Nanobody substitutions against an Ssb-like OB-fold protein

The target is an Ssb-like OB-fold protein from Candidatus Pacearchaeota, of a family that binds single-stranded DNA. The sequence used here may be one domain of it.

Target sequence: MKVAELKAGEGKVDVVVTIKSKEEPRSMIKFGKELVLCNAVAEDDSGEIKLTLWNADATRVSKGDKVHITNGYVSEFQGERQLTAGKFGKIEVLEEAEE

The binder is a 126-residue nanobody (VHH), numbered sequentially along its chain and not by an antibody scheme.

Starting design: DVQLVESGGGLVQAGGSLRVSCAASGRTSSIDAVGWFRQAPGKEREFVAAIDWRDGSTYYADSVKGRFTISRDSAKNTVYLQMNSLKPEDTAVYYCAADRDRGTGTEEDDVAYDYWGQGTQVTVSS

This is the structural model for those sequences.
Amino acid sequence: MKVAELKAGEGKVDVVVTIKSKEEPRSMIKFGKELVLCNAVAEDDSGEIKLTLWNADATRVSKGDKVHITNGYVSEFQGERQLTAGKFGKIEVLEEAEE
Amino acid sequence: DVQLVESGGGLVQAGGSLRVSCAASGRTSSIDAVGWFRQAPGKEREFVAAIDWRDGSTYYADSVKGRFTISRDSAKNTVYLQMNSLKPEDTAVYYCAADRDRGTGTEEDDVAYDYWGQGTQVTVSS
Repeated sequence: MKVAELKAGEGKVDVVVTIKSKEEPRSMIKFGKELVLCNAVAEDDSGEIKLTLWNADATRVSKGDKVHITNGYVSEFQGERQLTAGKFGKIEVLEEAEE
Repeated sequence: DVQLVESGGGLVQAGGSLRVSCAASGRTSSIDAVGWFRQAPGKEREFVAAIDWRDGSTYYADSVKGRFTISRDSAKNTVYLQMNSLKPEDTAVYYCAADRDRGTGTEEDDVAYDYWGQGTQVTVSS
């Protein structure tokens, strides 16, 4: 699949993307408990999409990494698509950024 | 909007089996994920198993793989956890949890589930 083909509400997403940019990890509070997330932008040769990284992925995935997302999910927030592994998906680092 | 009620807990000897159930009611058509969590005295709540509500795919913590089976009966809006080869360390309160947004968190994150049952006690004696 390609980033340009992804649609909001789509599950079983299988894409290979590069992390174009990544924000600082932050926490959201739900029921008085903390959940760690990081907002990023992912890209391939077809386009860009917002990517949400959860928990350990928020720190182990770096700008410039090439990652394979399997069984991912695309949501919509304020008219923009957002990609995530979410529940049941996986992010595997295929190639670490060269620095 | 979604109510979850666990049942089937009890006392069982090590090596035995037990099945716990989670009945869902209310606005259940929007559930995307159901998980089982457990909490032993003095320990943090930990992930046990989850089921993708859309396709029935199952996921397990390493500590229970091969011994526990999560399943569902979508006609009854009920999720089951079959627990075989039980050990004393499986003793805990078992909680059923549901979420409508599989995109928030991961299946292992208890804070990523919006709806929770009251829990059912499972005690495994030696």

The site on the target spans strand residues K30, K33, L35, W54, N71, Y73 and T84, loop residues G9, G11, K12, F31, N55, G86, K87 and F88, and helical A56 and D57. It mixes lysines with aromatic side chains, and the nanobody meets it mainly through CDR3 and CDR2. Every structure and binding effect described here is a computed prediction, not a measurement. Each design is made from, and compared with, the best one so far, called the incumbent.

Design 1. Relative to the incumbent, D55->G + D109->P is predicted to bind far worse. Binder D55, in CDR2, packs against target K12 and forms a salt bridge with it, while binder D109, in CDR3, lies against target L35 and hydrogen-bonds to N55. Neither glycine nor proline has a side chain able to make those polar links. The variant has no reliable pose, and the two substitutions cannot be judged separately.

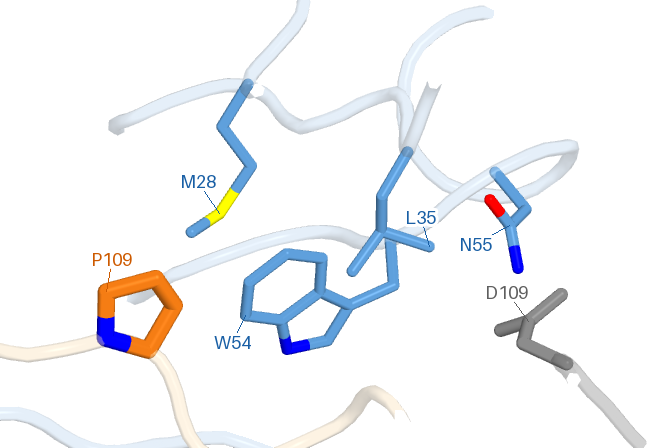
D109->P laid onto the earlier design's pose near target L35, W54 and N55, with the old side chain gray, the new one orange and target residues blue. Each close-up shows one of several predicted models, with close polar atoms joined by dashes; the text counts only contacts that most of the models share.

Design 2. The I51->Y + E107->K variant is expected to bind the target far more tightly than the incumbent. CDR2 position 51 only grazes target F88, before and after. In CDR3, E107 packs against target K87 and F88 and hydrogen-bonds to the F88 backbone, whereas K107 keeps just the K87 packing. Binder R102 gains packing against F88 and loses its side-chain hydrogen bond to the K87 backbone. These contacts do not explain so large a gain, and neither substitution can take the credit alone. Both are carried forward in the new incumbent.

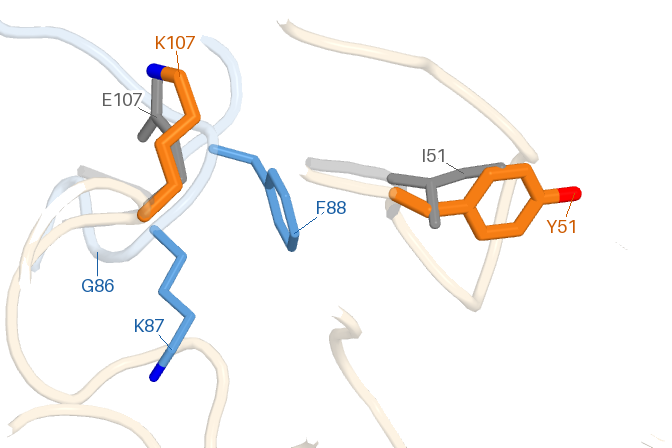
I51->Y + E107->K, with target G86, K87 and F88.

Design 3. Predicted affinity for the target after T106->W: improved. The CDR3 threonine only brushes target W54, N55, G86 and K87, but the tryptophan packs against W54, N55, A56 and D57. Its broad ring plausibly covers surface that threonine is too small to reach. Binder K107 also picks up packing against target F88, while binder D109 loses its packing against L35. W106 joins the incumbent.

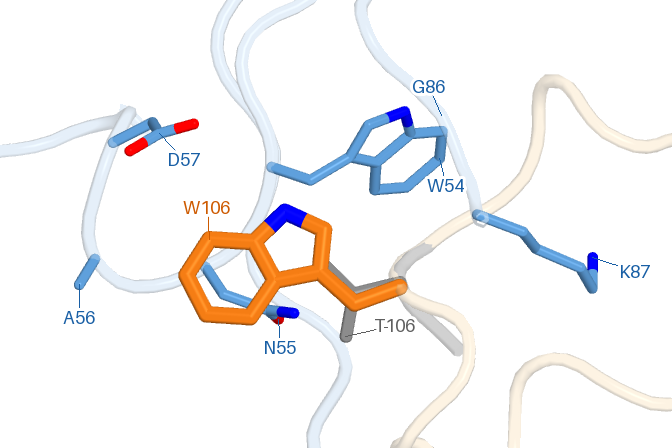
T106->W, with target W54, N55, A56 and D57.

Design 4. Against the incumbent, R54->A + G103->L is predicted to bind much more weakly. Binder R54, in CDR2, hydrogen-bonds to the backbone of target G9, and alanine makes no lasting contact. In CDR3, L103 keeps the glycine's backbone hydrogen bond to target W54 and adds packing against Y73 and T84. Binder Y59 also gains a hydrogen bond to target N71. The additions evidently fail to offset something, perhaps the lost arginine bond or the lost flexibility of glycine.

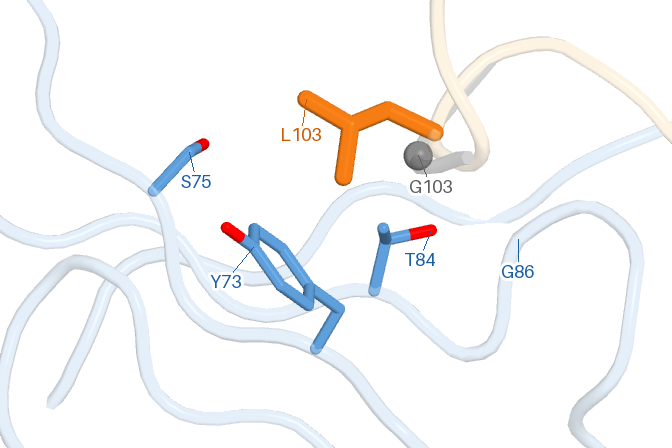
G103->L, with target Y73, S75, T84 and G86.

Design 5. The R102->I + T104->I variant is expected to bind less tightly than the incumbent. Both CDR3 positions keep their contacts: 102 packs against target Y73 and F88, 104 packs against target W54, and each hydrogen-bonds to K87 through its backbone. The contacts therefore leave the decline unexplained. Replacing polar side chains with isoleucine brings no new packing partners here.

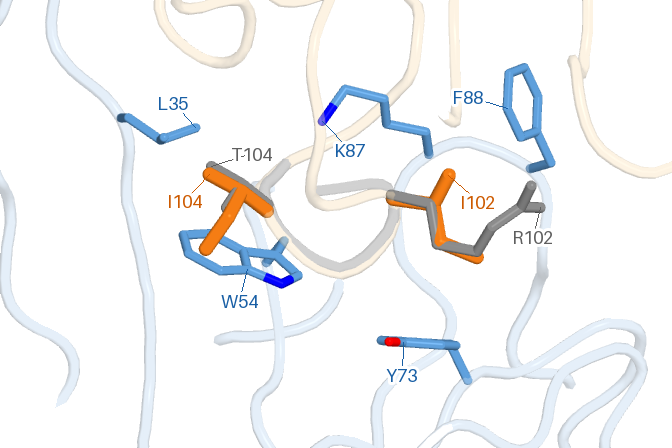
R102->I + T104->I, with target W54, Y73, K87 and F88.

Design 6. Predicted affinity after G105->D: greatly reduced. Binder G105, in CDR3, forms a main-chain hydrogen bond with the main chain of target K87. With aspartate there, no dependable pose emerges. Glycine permits close approach and backbone angles that other residues resist, and this stretch of loop may need either.

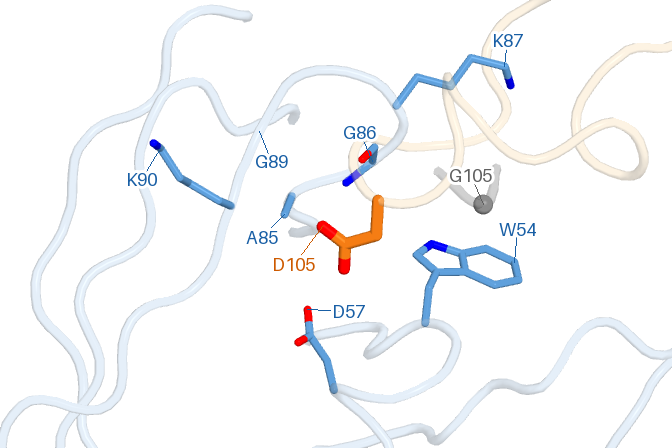
G105->D laid onto the earlier design's pose, with target W54, D57, G86 and K87.

Design 7. Relative to the incumbent, G105->W is predicted to bind far worse. The same glycine, bonded to the backbone of target K87, now gives way to a large aromatic residue, and the pose is again uncertain. Since a small acid and a neutral ring fare alike, the likely problem is having a side chain here at all.

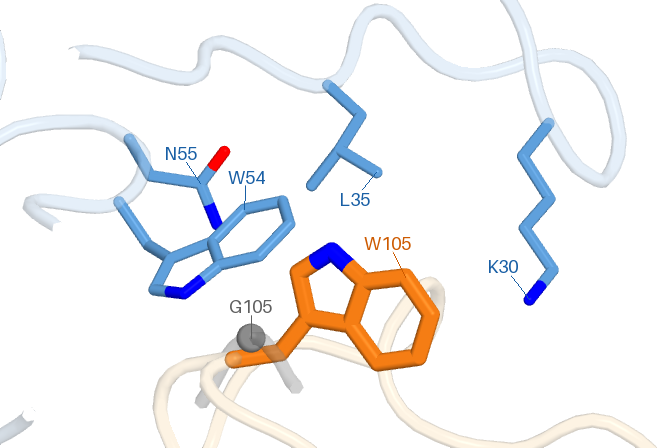
G105->W, with target K30, L35, W54 and N55.

Design 8. The D110->S variant is expected to bind much less tightly than the incumbent. Binder D110, in CDR3, forms a salt bridge with target K33, which the shorter, neutral serine hardly reaches. A new hydrogen bond from binder Y59 to target N71 does not compensate. As this is a single substitution, it suggests that pairing K33 with an acid matters considerably.

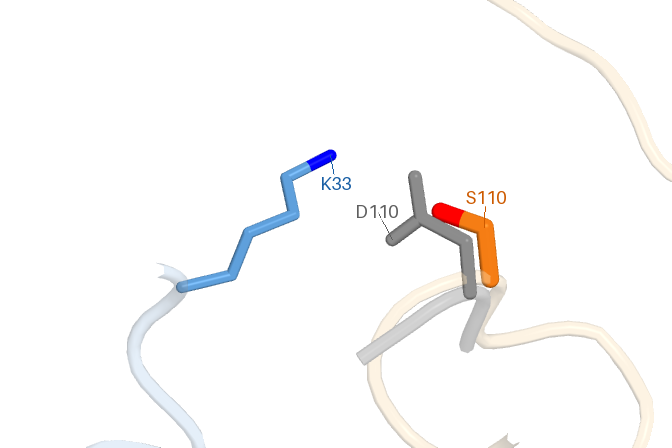
D110->S, with target K33.

Design 9. Predicted affinity after D55->Y + Y59->N: greatly reduced. In CDR2, tyrosine cannot reproduce the salt bridge from D55 to target K12, and asparagine removes the ring that Y59 sets against target F88. The complex cannot be placed with confidence, so either loss, or both, could be responsible.

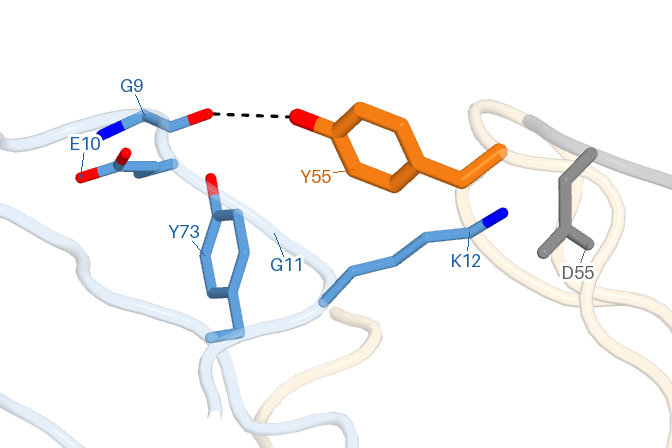
D55->Y, with target G9, G11, K12 and Y73.

Design 10. Compared with the incumbent, D114->R is predicted to bind about the same. Binder D114, late in CDR3, forms a salt bridge with target K30, and arginine makes only glancing contact with that lysine. Even charge reversal is tolerated, so this bridge seems to contribute little, unlike the one to target K33. The incumbent keeps D114.

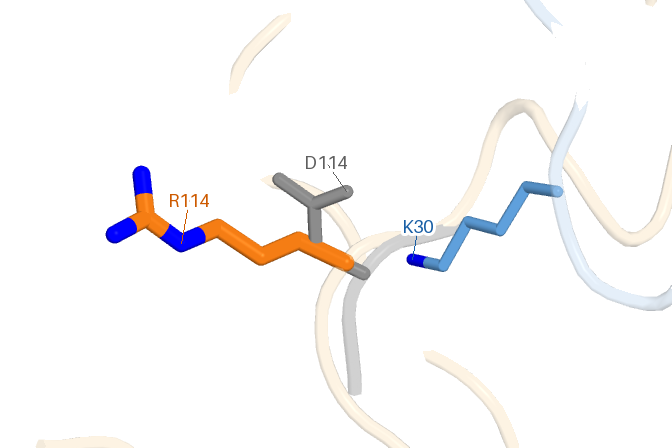
D114->R, with target K30.

Design 11. The K107->G + D110->Y variant is expected to bind far less tightly than the incumbent. In CDR3, glycine removes the side chain that K107 lays against target K87 and F88, and tyrosine removes the charge that pairs with target K33. No trustworthy pose results. Design 8 suggests that losing D110 could be enough, which leaves the cost of G107 unknown.

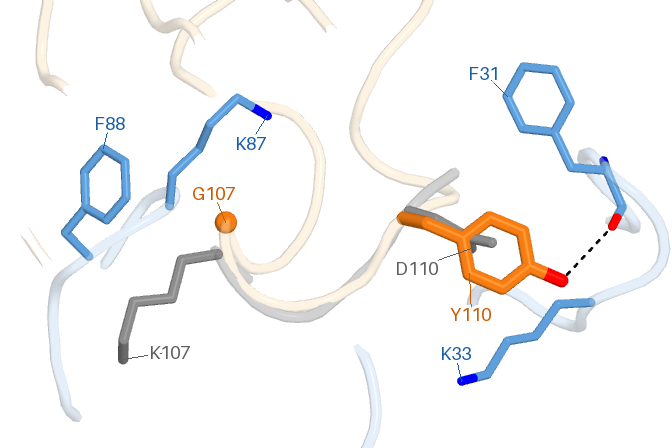
K107->G + D110->Y, with target F31, K33, K87 and F88.

Design 12. Predicted affinity after Y51->I + R102->Y: greatly reduced. Restoring isoleucine at CDR2 position 51 leaves the same marginal contact with target F88. In CDR3, Y102 packs against target Y73 and F88 and bonds to the K87 backbone just as arginine does. The contacts offer no explanation. Y51 may support the binder's own loops, or R102 may matter, as design 5 also allows, but neither is tested alone.

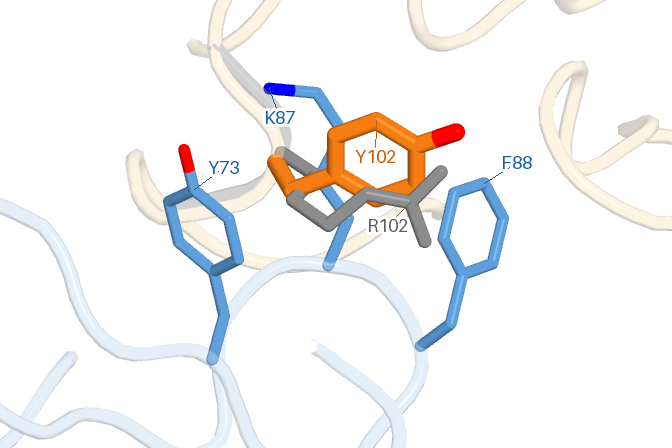
R102->Y, with target Y73, K87 and F88.

Design 13. Relative to the incumbent, D52->W + G105->I is predicted to bind far worse. Binder D52, in CDR2, packs against target F88, and tryptophan brings much more bulk to that spot. Isoleucine puts a branched side chain where G105 meets the backbone of target K87. The pose is unreliable, as with the earlier replacements of this glycine, so little can be inferred about W52.

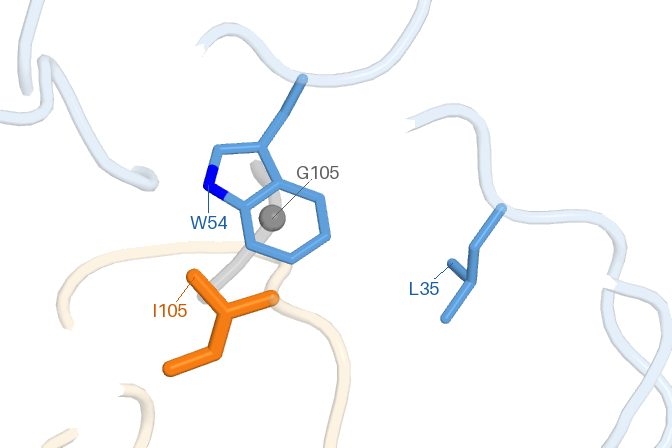
G105->I, with target L35 and W54.

Design 14. The D99->Y + G105->V variant is expected to bind much less tightly than the incumbent. Binder D99, in CDR3, packs against target K87 and forms a salt bridge with it, which tyrosine cannot do. Valine again displaces the glycine at 105, and no credible pose is found. Losing the bridge may hurt, but the glycine substitution alone could account for the result.

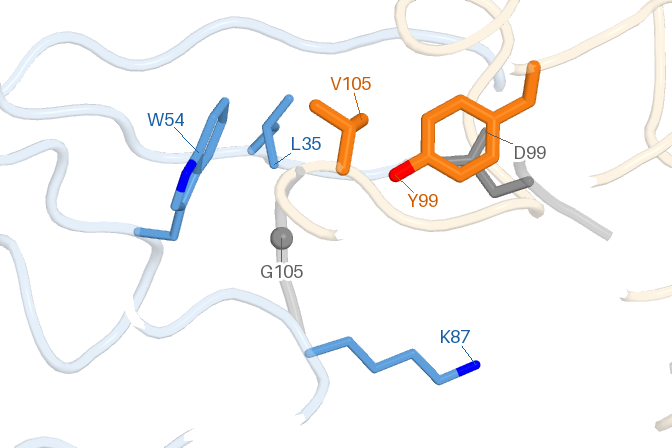
D99->Y + G105->V, with target L35, W54 and K87.

Design 15. Predicted affinity after D55->E + D110->F: reduced. Binder E55 still packs against target K12 but loses the salt bridge despite keeping the charge, so side-chain length seems to matter. Binder F110 trades the salt bridge with target K33 for packing against F31 and K33, and binder framework residue E44 now pairs with K33. That replacement bridge and the new packing may explain why the decline is milder than with D110->S.

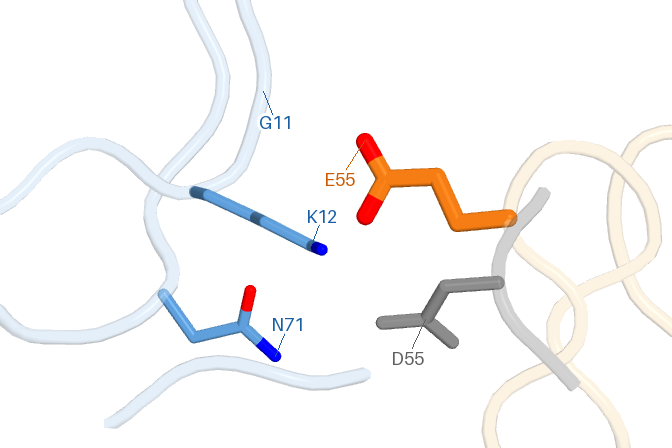
D55->E, with target G11, K12 and N71.

Design 16. Against the incumbent, G103->P + G105->N is predicted to bind far worse. These CDR3 glycines make backbone hydrogen bonds to target W54 and K87, respectively. Proline restricts the backbone and lacks an amide hydrogen, while asparagine adds a side chain at 105. The pose is uncertain, in keeping with the other G105 variants, so proline's share is unknown.

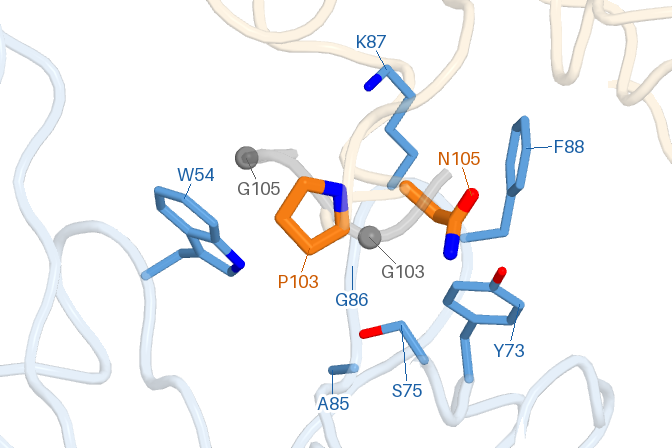
G103->P + G105->N laid onto the earlier design's pose, with target W54, Y73, G86 and K87.

The best overall is design 3, which carries I51->Y + T106->W + E107->K. It has a confidently modelled interface and is predicted to bind far better than the starting design.

Final sequence: DVQLVESGGGLVQAGGSLRVSCAASGRTSSIDAVGWFRQAPGKEREFVAAYDWRDGSTYYADSVKGRFTISRDSAKNTVYLQMNSLKPEDTAVYYCAADRDRGTGWKEDDVAYDYWGQGTQVTVSS

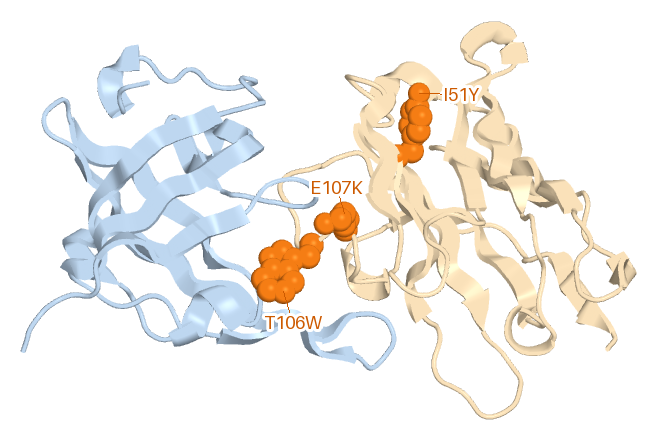
The whole final complex, with the target pale blue, the binder pale orange and the side chains that differ from the start as orange spheres.

The predictions favor a binder that surrounds target K87 and F88. Binder D101, R102, T104, G105, K107 and A112 hydrogen-bond to K87 through their backbones, D99 pairs with its charge, and A33, D52, Y59, R102 and K107 pack against F88. Position 105 appears to need glycine, and position 106 favors a large aromatic side chain lying across target W54 to D57. Y51 and K107 are favored as a pair, although their separate roles are unresolved.

Among the other charge pairs, aspartate at binder 110, facing target K33, has the clearest support. Aspartate at 55, facing target K12, also looks worth keeping, as do R54, D99, R102 and G103, though all are changed only in combination. Position 114 tolerates charge reversal. The predictions argue against any side chain at 105, against neutralizing D110, and against trading polar contacts for hydrophobic packing on the assumption that more contact means a better design.